# Side-chain changes in an antibody Fv against a helix-turn-helix DNA binding domain protein

The binder, an antibody Fv, covered a largely helical surface of its target, a helix-turn-helix DNA binding domain protein, where leucines and aromatic rings lay among polar and charged side chains. All structures were modelled, and the effect of each change on binding was computed rather than measured.

Target sequence: MAPTDDAPRHPSVQHTLELLSSSDELLAKYLAGVPFSGQEQVVRSVNYTAQEVAQHLSDGPELAAGLRKLLEARDCFERQAQIDADG

Starting design: VH: QVQLVQSGAEVKKPGSSVKVSCKASGGNFSSFVLHWVRQAPGQGLEYLGYIYVKLDQTNYNEKFKGRVTITADKSTSTAYMELSSLRSEDTAVYYCARLFHPFDIYDSAYWGQGTMVTVSS VL: DVVMTQSPLSLPVTLGQPASISCRSSQSIQYDPFETLLYWFQQRPGQSPRRLIYKVSRRSSGVPDRFSGSGSGTDFTLKISRVEAEDVGVYYCMQELRGLATFGQGTKLEIK

Backbone model:
């Protein structure tokens, strides 16, 4: 429920931020000193942007919409990364 | 709200071992990176090591490598730090803590209350 | 190993005046282009430490805005704009590159 620093966030913002969270795999690699793949770095970059935006903006319809658009963009980038790996 | 509750104070003889527990409540214990830090009387903070609970992934400060073992039991939401071959200079308050998460939007820090370990003959 | 060096180690301050604590790392602690994993903790007498600042400049929840962090590269600073009686204690910087943290020696802040 509560966002990072203990302040509650609106559920629509909170839910999208959770979807834009770093994975256990990225954390494990970070702790082990293992380099991220290009795809993992793309995912991390988008997730970082979501955290930064949320730290500086109040809850509201535009923030919620913006975060959902970031999630959609991440999906596109992940699809492109898969295309590149298949080629 | 995460809380970290540690086991009680211990008095140990040189050459023995101590195992300090740290029980977590709240949050998702499996997702924690739990750190162990100690503080000798009147001294600063000294890092021992961590465990990433989900993957049972540990690493230790080189100073203590070979004497320290950090484990976790997901079924009881409890982490443990064992320090062997105790010496008088190991007398300290031992803390477990969730200090940071480099990537998480829920980046909050929590400290246990500390466990005094006294090593004396 | 990354060594964190604080100065001063003892900091007597008059109530209401500013205070500044320096922390220097023996090597860069920047993880990547986005993050420098540098933290500040406060330990009041008789208490467990608490985190004041994470990632160089971000205040933890419940920390008054008179506390601020700054810095880059190997040089970092904690500032208290107006010292209050409750600020007495020891302040530690910490780095956590790849999860293995190291602390500075601590700076004891006292009201003179």

Residues are numbered sequentially along each chain, not by an antibody convention.

## 1. Heavy-chain K54Y

Heavy-chain K54Y left predicted affinity about level and was not kept. In CDR-H2, tyrosine still lay against target D24 but could not form the lysine's salt bridge, suggesting that this charge pair was replaceable.

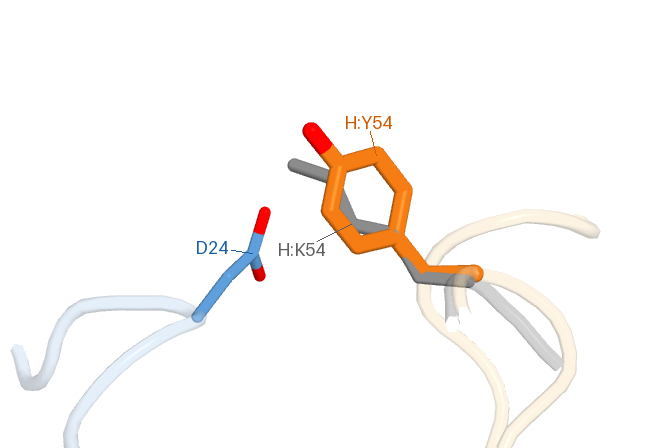
Heavy-chain K54Y beside target D24, with the old side chain gray, the new one orange and the target blue. Here and below, any dashes link polar atoms that lie close in one sampled model; the description keeps to bonds found in a majority of the models.

## 2. Heavy-chain I105D, light-chain E35F and S61R

Heavy-chain I105D with light-chain E35F and S61R ranked about the same and was set aside. In CDR-H3, aspartate replaced packing against target Q51 with a backbone hydrogen bond. Phenylalanine kept the glutamate's contact with target Y48, while arginine reached target D5 as well as D6. Gains and losses may have cancelled.

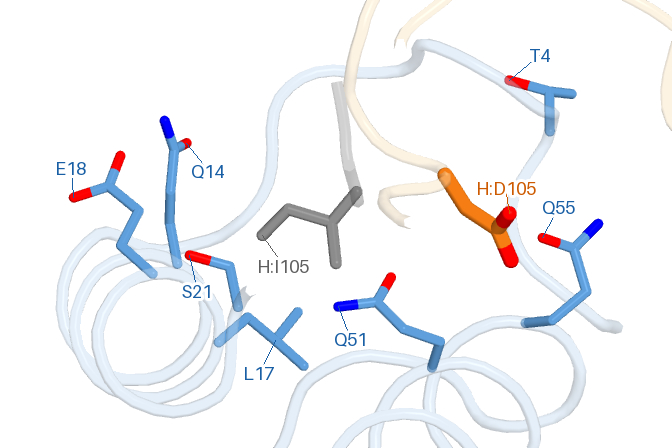
Heavy-chain I105D among target L17, E18, S21, Q51 and Q55.

## 3. Heavy-chain F103L, light-chain F34Y

With heavy-chain F103L and light-chain F34Y, predicted affinity rose, and both entered the working design. The CDR-H3 leucine stayed against target S22, L26, Y30 and F36 but gave up L27, R44 and Q51. Neighbouring heavy-chain D104 settled against target S21, S22 and Q51, perhaps because the smaller residue left room. In CDR-L1, tyrosine retained the contacts with target Y48 and added a hydrogen bond to S45. Neither change was tested alone.

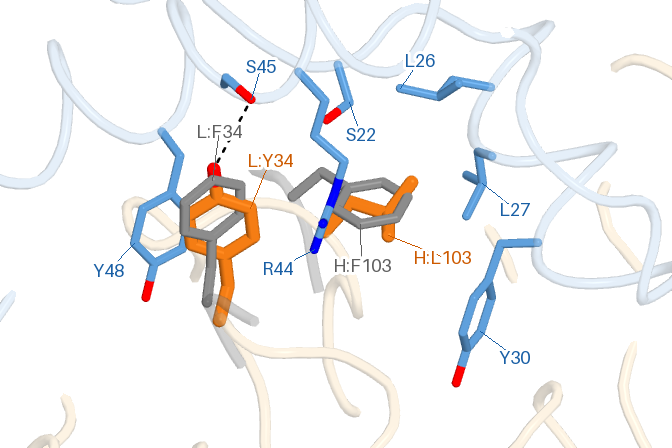
Heavy-chain F103L and light-chain F34Y with target S22, L26, Y30, S45 and Y48.

## 4. Light-chain S60D

Light-chain S60D was expected neither to help nor to hurt, and was dropped. The CDR-L2 serine had only grazed target D5, so little was probably at stake when aspartate made no lasting contact.

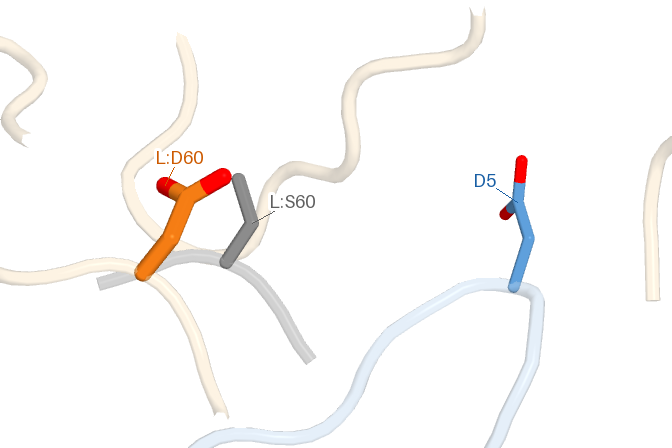
Light-chain S60D near target D5.

## 5. Light-chain S61N

Light-chain S61N was comparable by the score, so serine stayed. Its backbone had hydrogen-bonded to target D5; asparagine bonded to that residue's backbone and rested against target D5 and A7. Extra contact with this loop brought no predicted benefit.

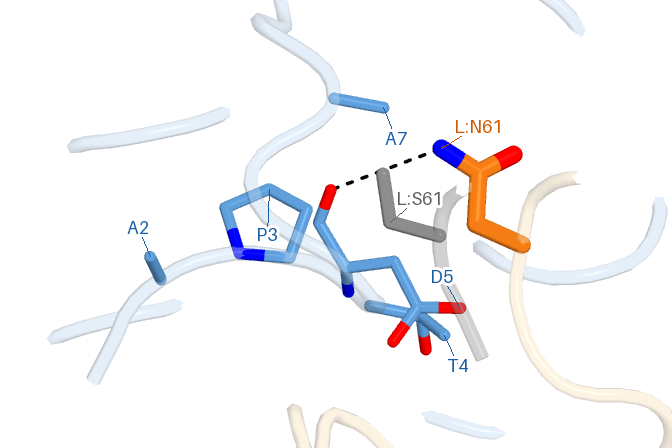
Light-chain S61N beside target T4, D5 and A7.

## 6. Heavy-chain I105V, light-chain Y31I

Heavy-chain I105V with light-chain Y31I ranked alongside the working design and was not adopted. The shorter valine lost target E52 but held Y48, Q51 and Q55. In CDR-L1, isoleucine lost target F36 but held Y30. Together, these smaller nonpolar residues apparently preserved enough packing.

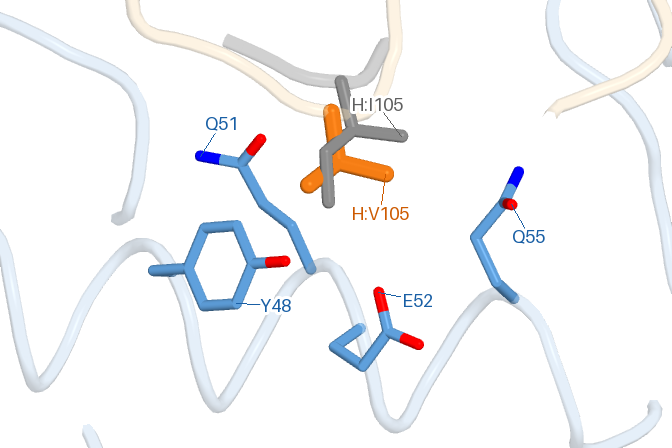
Heavy-chain I105V with target Y48, Q51, E52 and Q55.

## 7. Heavy-chain D104Q, light-chain S61H

Heavy-chain D104Q with light-chain S61H ranked lower and was rejected. The aspartate had hydrogen-bonded to target S22 and Q51; the longer, neutral glutamine merely touched S21 and Q51. Histidine kept the bond to target D5 and added contacts with T4 and D6. The lost aspartate bonds were a plausible cause, though not an isolated one.

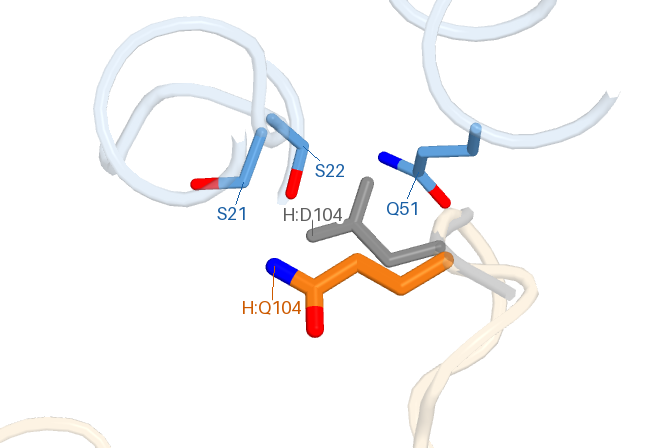
Heavy-chain D104Q with target S21, S22 and Q51.

## 8. Heavy-chain L55Y

Heavy-chain L55Y was superior by the score and joined the working design. The CDR-H2 leucine had scarcely reached target A28, whereas tyrosine lay across D24 and A28 and hydrogen-bonded to the backbone of E25. A ring tipped with a hydroxyl probably suited this partly polar helix face by supplying both packing and bonding.

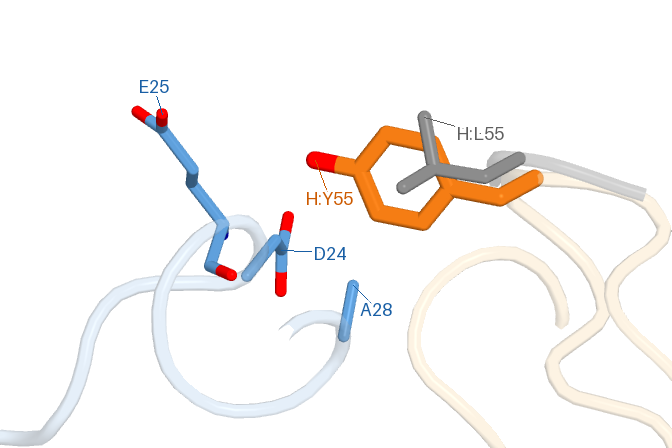
Heavy-chain L55Y against target D24, E25 and A28.

## 9. Heavy-chain L103T and S108T, light-chain R58N

After heavy-chain L103T and S108T with light-chain R58N, predicted affinity fell sharply, and none was kept. Heavy-chain T103 bonded to target S22 but lost the hydrophobic patch of L26, Y30 and F36. Heavy-chain T108 gave up a hydrogen bond to target D6. In CDR-L2, asparagine traded a salt bridge with target E52 and a bond to Y48 for a bond to Q55. Any of these losses could have contributed.

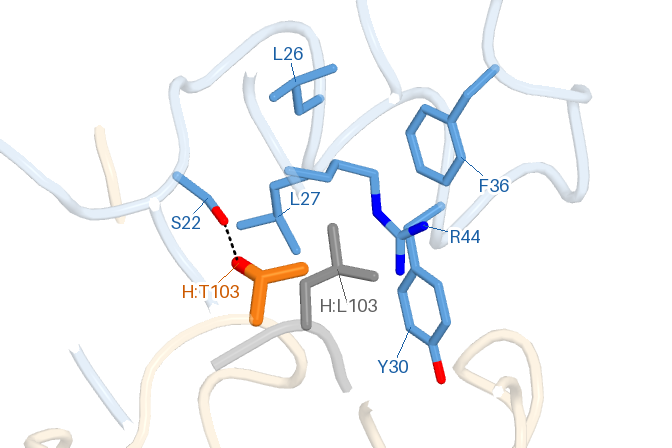
Heavy-chain L103T with target S22, L26, Y30 and F36.

## 10. Heavy-chain S31K, light-chain L37R and R98Q

Heavy-chain S31K with light-chain L37R and R98Q ranked higher, and all were carried forward. In CDR-H1, lysine formed a salt bridge with target D24, which serine had only brushed. The CDR-L3 glutamine kept a backbone bond to target Y30 and added contact with G33. Light-chain R37 stayed against target Y30 but brought positive charge near target R44. The new salt bridge may have outweighed that repulsion, although the changes were not separated.

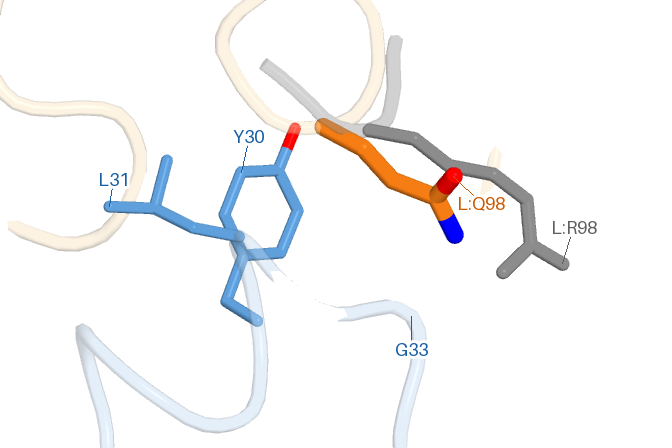
Light-chain R98Q beside target Y30, L31 and G33.

## 11. Heavy-chain P102E

Heavy-chain P102E was expected to hurt binding and was discarded. Proline had rested on target L27 and Y30; glutamate kept only L27, and the binder shifted on the target. A flexible, charged residue probably fitted this hydrophobic spot poorly, and proline may also have shaped CDR-H3.

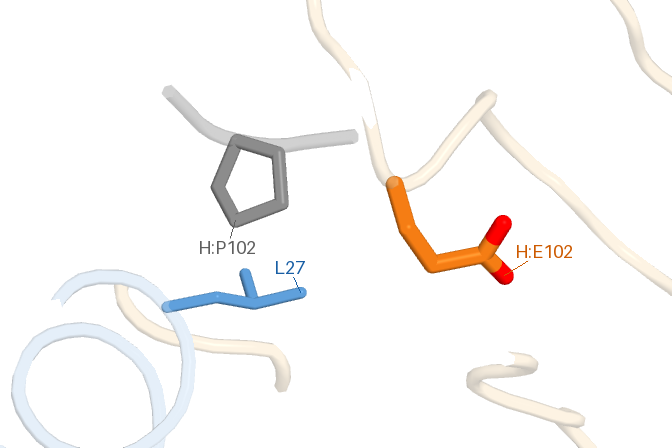
Heavy-chain P102E near target L27, with the old binder laid onto the new pose.

## 12. Heavy-chain L103Y, light-chain R37M and S60P

Heavy-chain L103Y with light-chain R37M and S60P was far inferior by the score and was rejected. Tyrosine gained hydrogen bonds to target S22 and R44 but lost L26, and heavy-chain D104 lost its bonds to target S22. Methionine still touched target Y30, while proline removed a bond to target D5. The ring may have displaced its neighbour, but the light-chain changes could have shared responsibility.

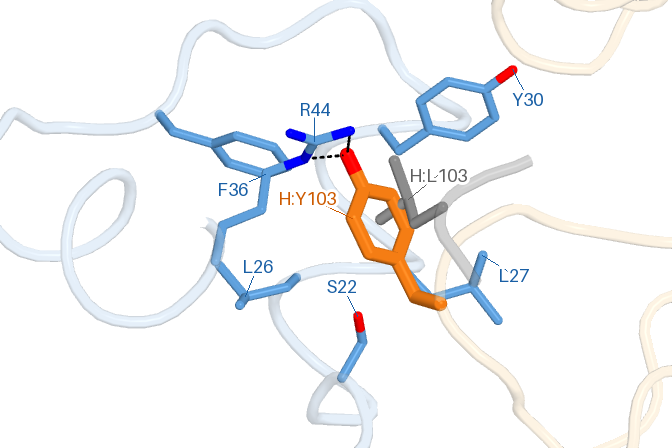
Heavy-chain L103Y with target S22, L26, Y30 and R44.

## 13. Heavy-chain V53I

Heavy-chain V53I made little difference to predicted affinity and was not retained. Neither side chain at this CDR-H2 position engaged the target consistently.

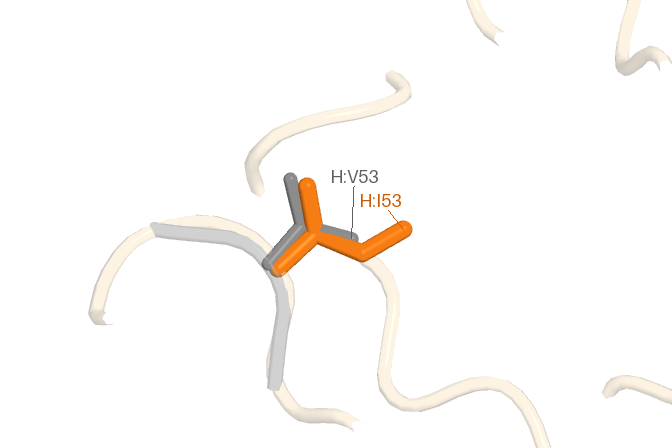
Heavy-chain V53I, with no target residue close enough to be drawn.

## 14. Light-chain D32E, Y34Q and S61T

Light-chain D32E, Y34Q and S61T together ranked about level, leaving the working design unchanged. Glutamate preserved the salt bridge with target R44. Glutamine surrendered nearly all the tyrosine's contact with target R44, S45 and Y48, while threonine added hydrogen bonds to target D5 and D6, possibly compensating.

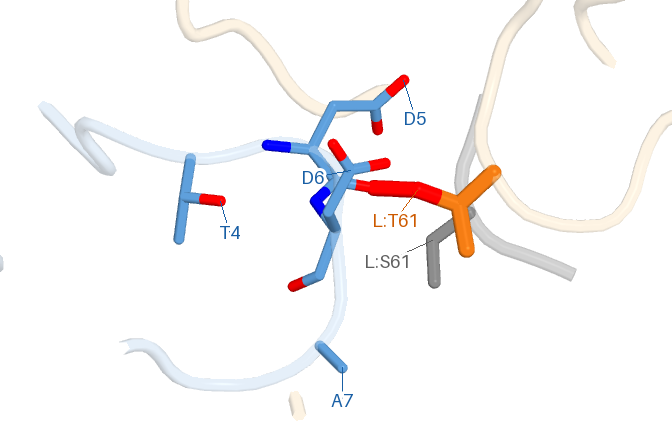
Light-chain S61T beside target T4, D5, D6 and A7.

## 15. Light-chain D32E

Alone, light-chain D32E was also neutral by the score and was not kept. This time the longer CDR-L1 side chain hardly met target R44, suggesting that the aspartate's salt bridge was not essential.

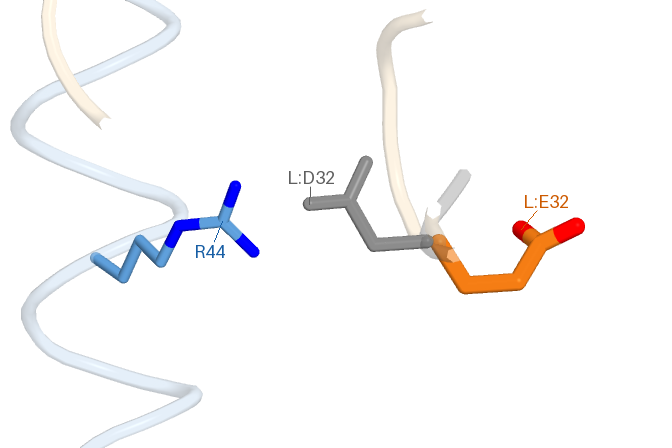
Light-chain D32E near target R44.

## 16. Heavy-chain L103F, light-chain S60Y

With heavy-chain L103F and light-chain S60Y, predicted affinity fell, and both were dropped. Phenylalanine regained target R44 and Q51 but lost L26, and heavy-chain D104 again lost its bonds to target S22. This fitted the idea that a ring crowded the loop, although the light-chain tyrosine also forfeited a bond to target D5.

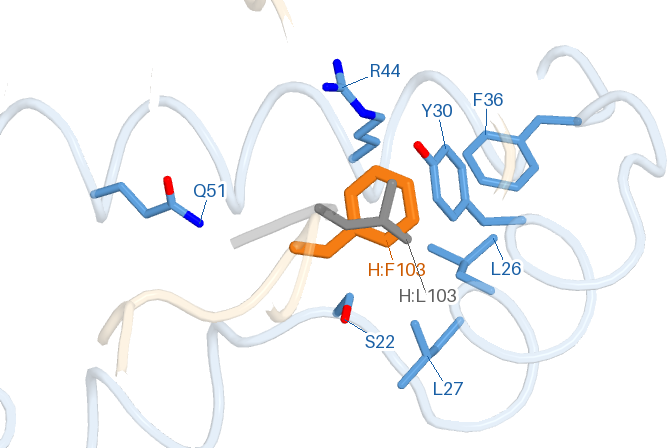
Heavy-chain L103F with target S22, L26, R44 and Q51.

## The final design and what the target favored

The best design emerged from trial 10 and ranked far higher than the start, with a confidently predicted interface. It carried heavy-chain S31K, L55Y and F103L and light-chain F34Y, L37R and R98Q.

Final design: VH: QVQLVQSGAEVKKPGSSVKVSCKASGGNFSKFVLHWVRQAPGQGLEYLGYIYVKYDQTNYNEKFKGRVTITADKSTSTAYMELSSLRSEDTAVYYCARLFHPLDIYDSAYWGQGTMVTVSS VL: DVVMTQSPLSLPVTLGQPASISCRSSQSIQYDPYETRLYWFQQRPGQSPRRLIYKVSRRSSGVPDRFSGSGSGTDFTLKISRVEAEDVGVYYCMQELQGLATFGQGTKLEIK

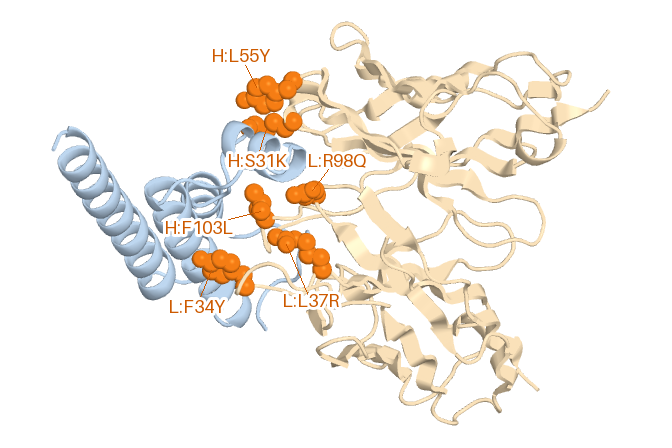
The final complex, with the target pale blue, the binder pale orange and side chains differing from the start as orange spheres.

The predictions favored an interface centred on CDR-H3: compact nonpolar residues, heavy-chain P102 and L103, against the patch of target L26, L27, Y30 and F36, and a short hydrogen-bond acceptor, heavy-chain D104, at target S22 and Q51. Around acidic target D24 and E25, they favored heavy-chain Y55, the only gain isolated to a single change, and possibly the positive charge of heavy-chain K31. Light-chain Y34 and R58 supplied a ring and a positive charge along the target helix bearing S45, Y48 and E52, though the tyrosine was replaceable in one combination.

The predictions argued against glutamate at heavy-chain 102 and, from combined changes only, against threonine or aromatic rings at heavy-chain 103 and glutamine at heavy-chain 104. Added contacts between light-chain 61 and the target's N-terminal loop never accompanied a higher rank.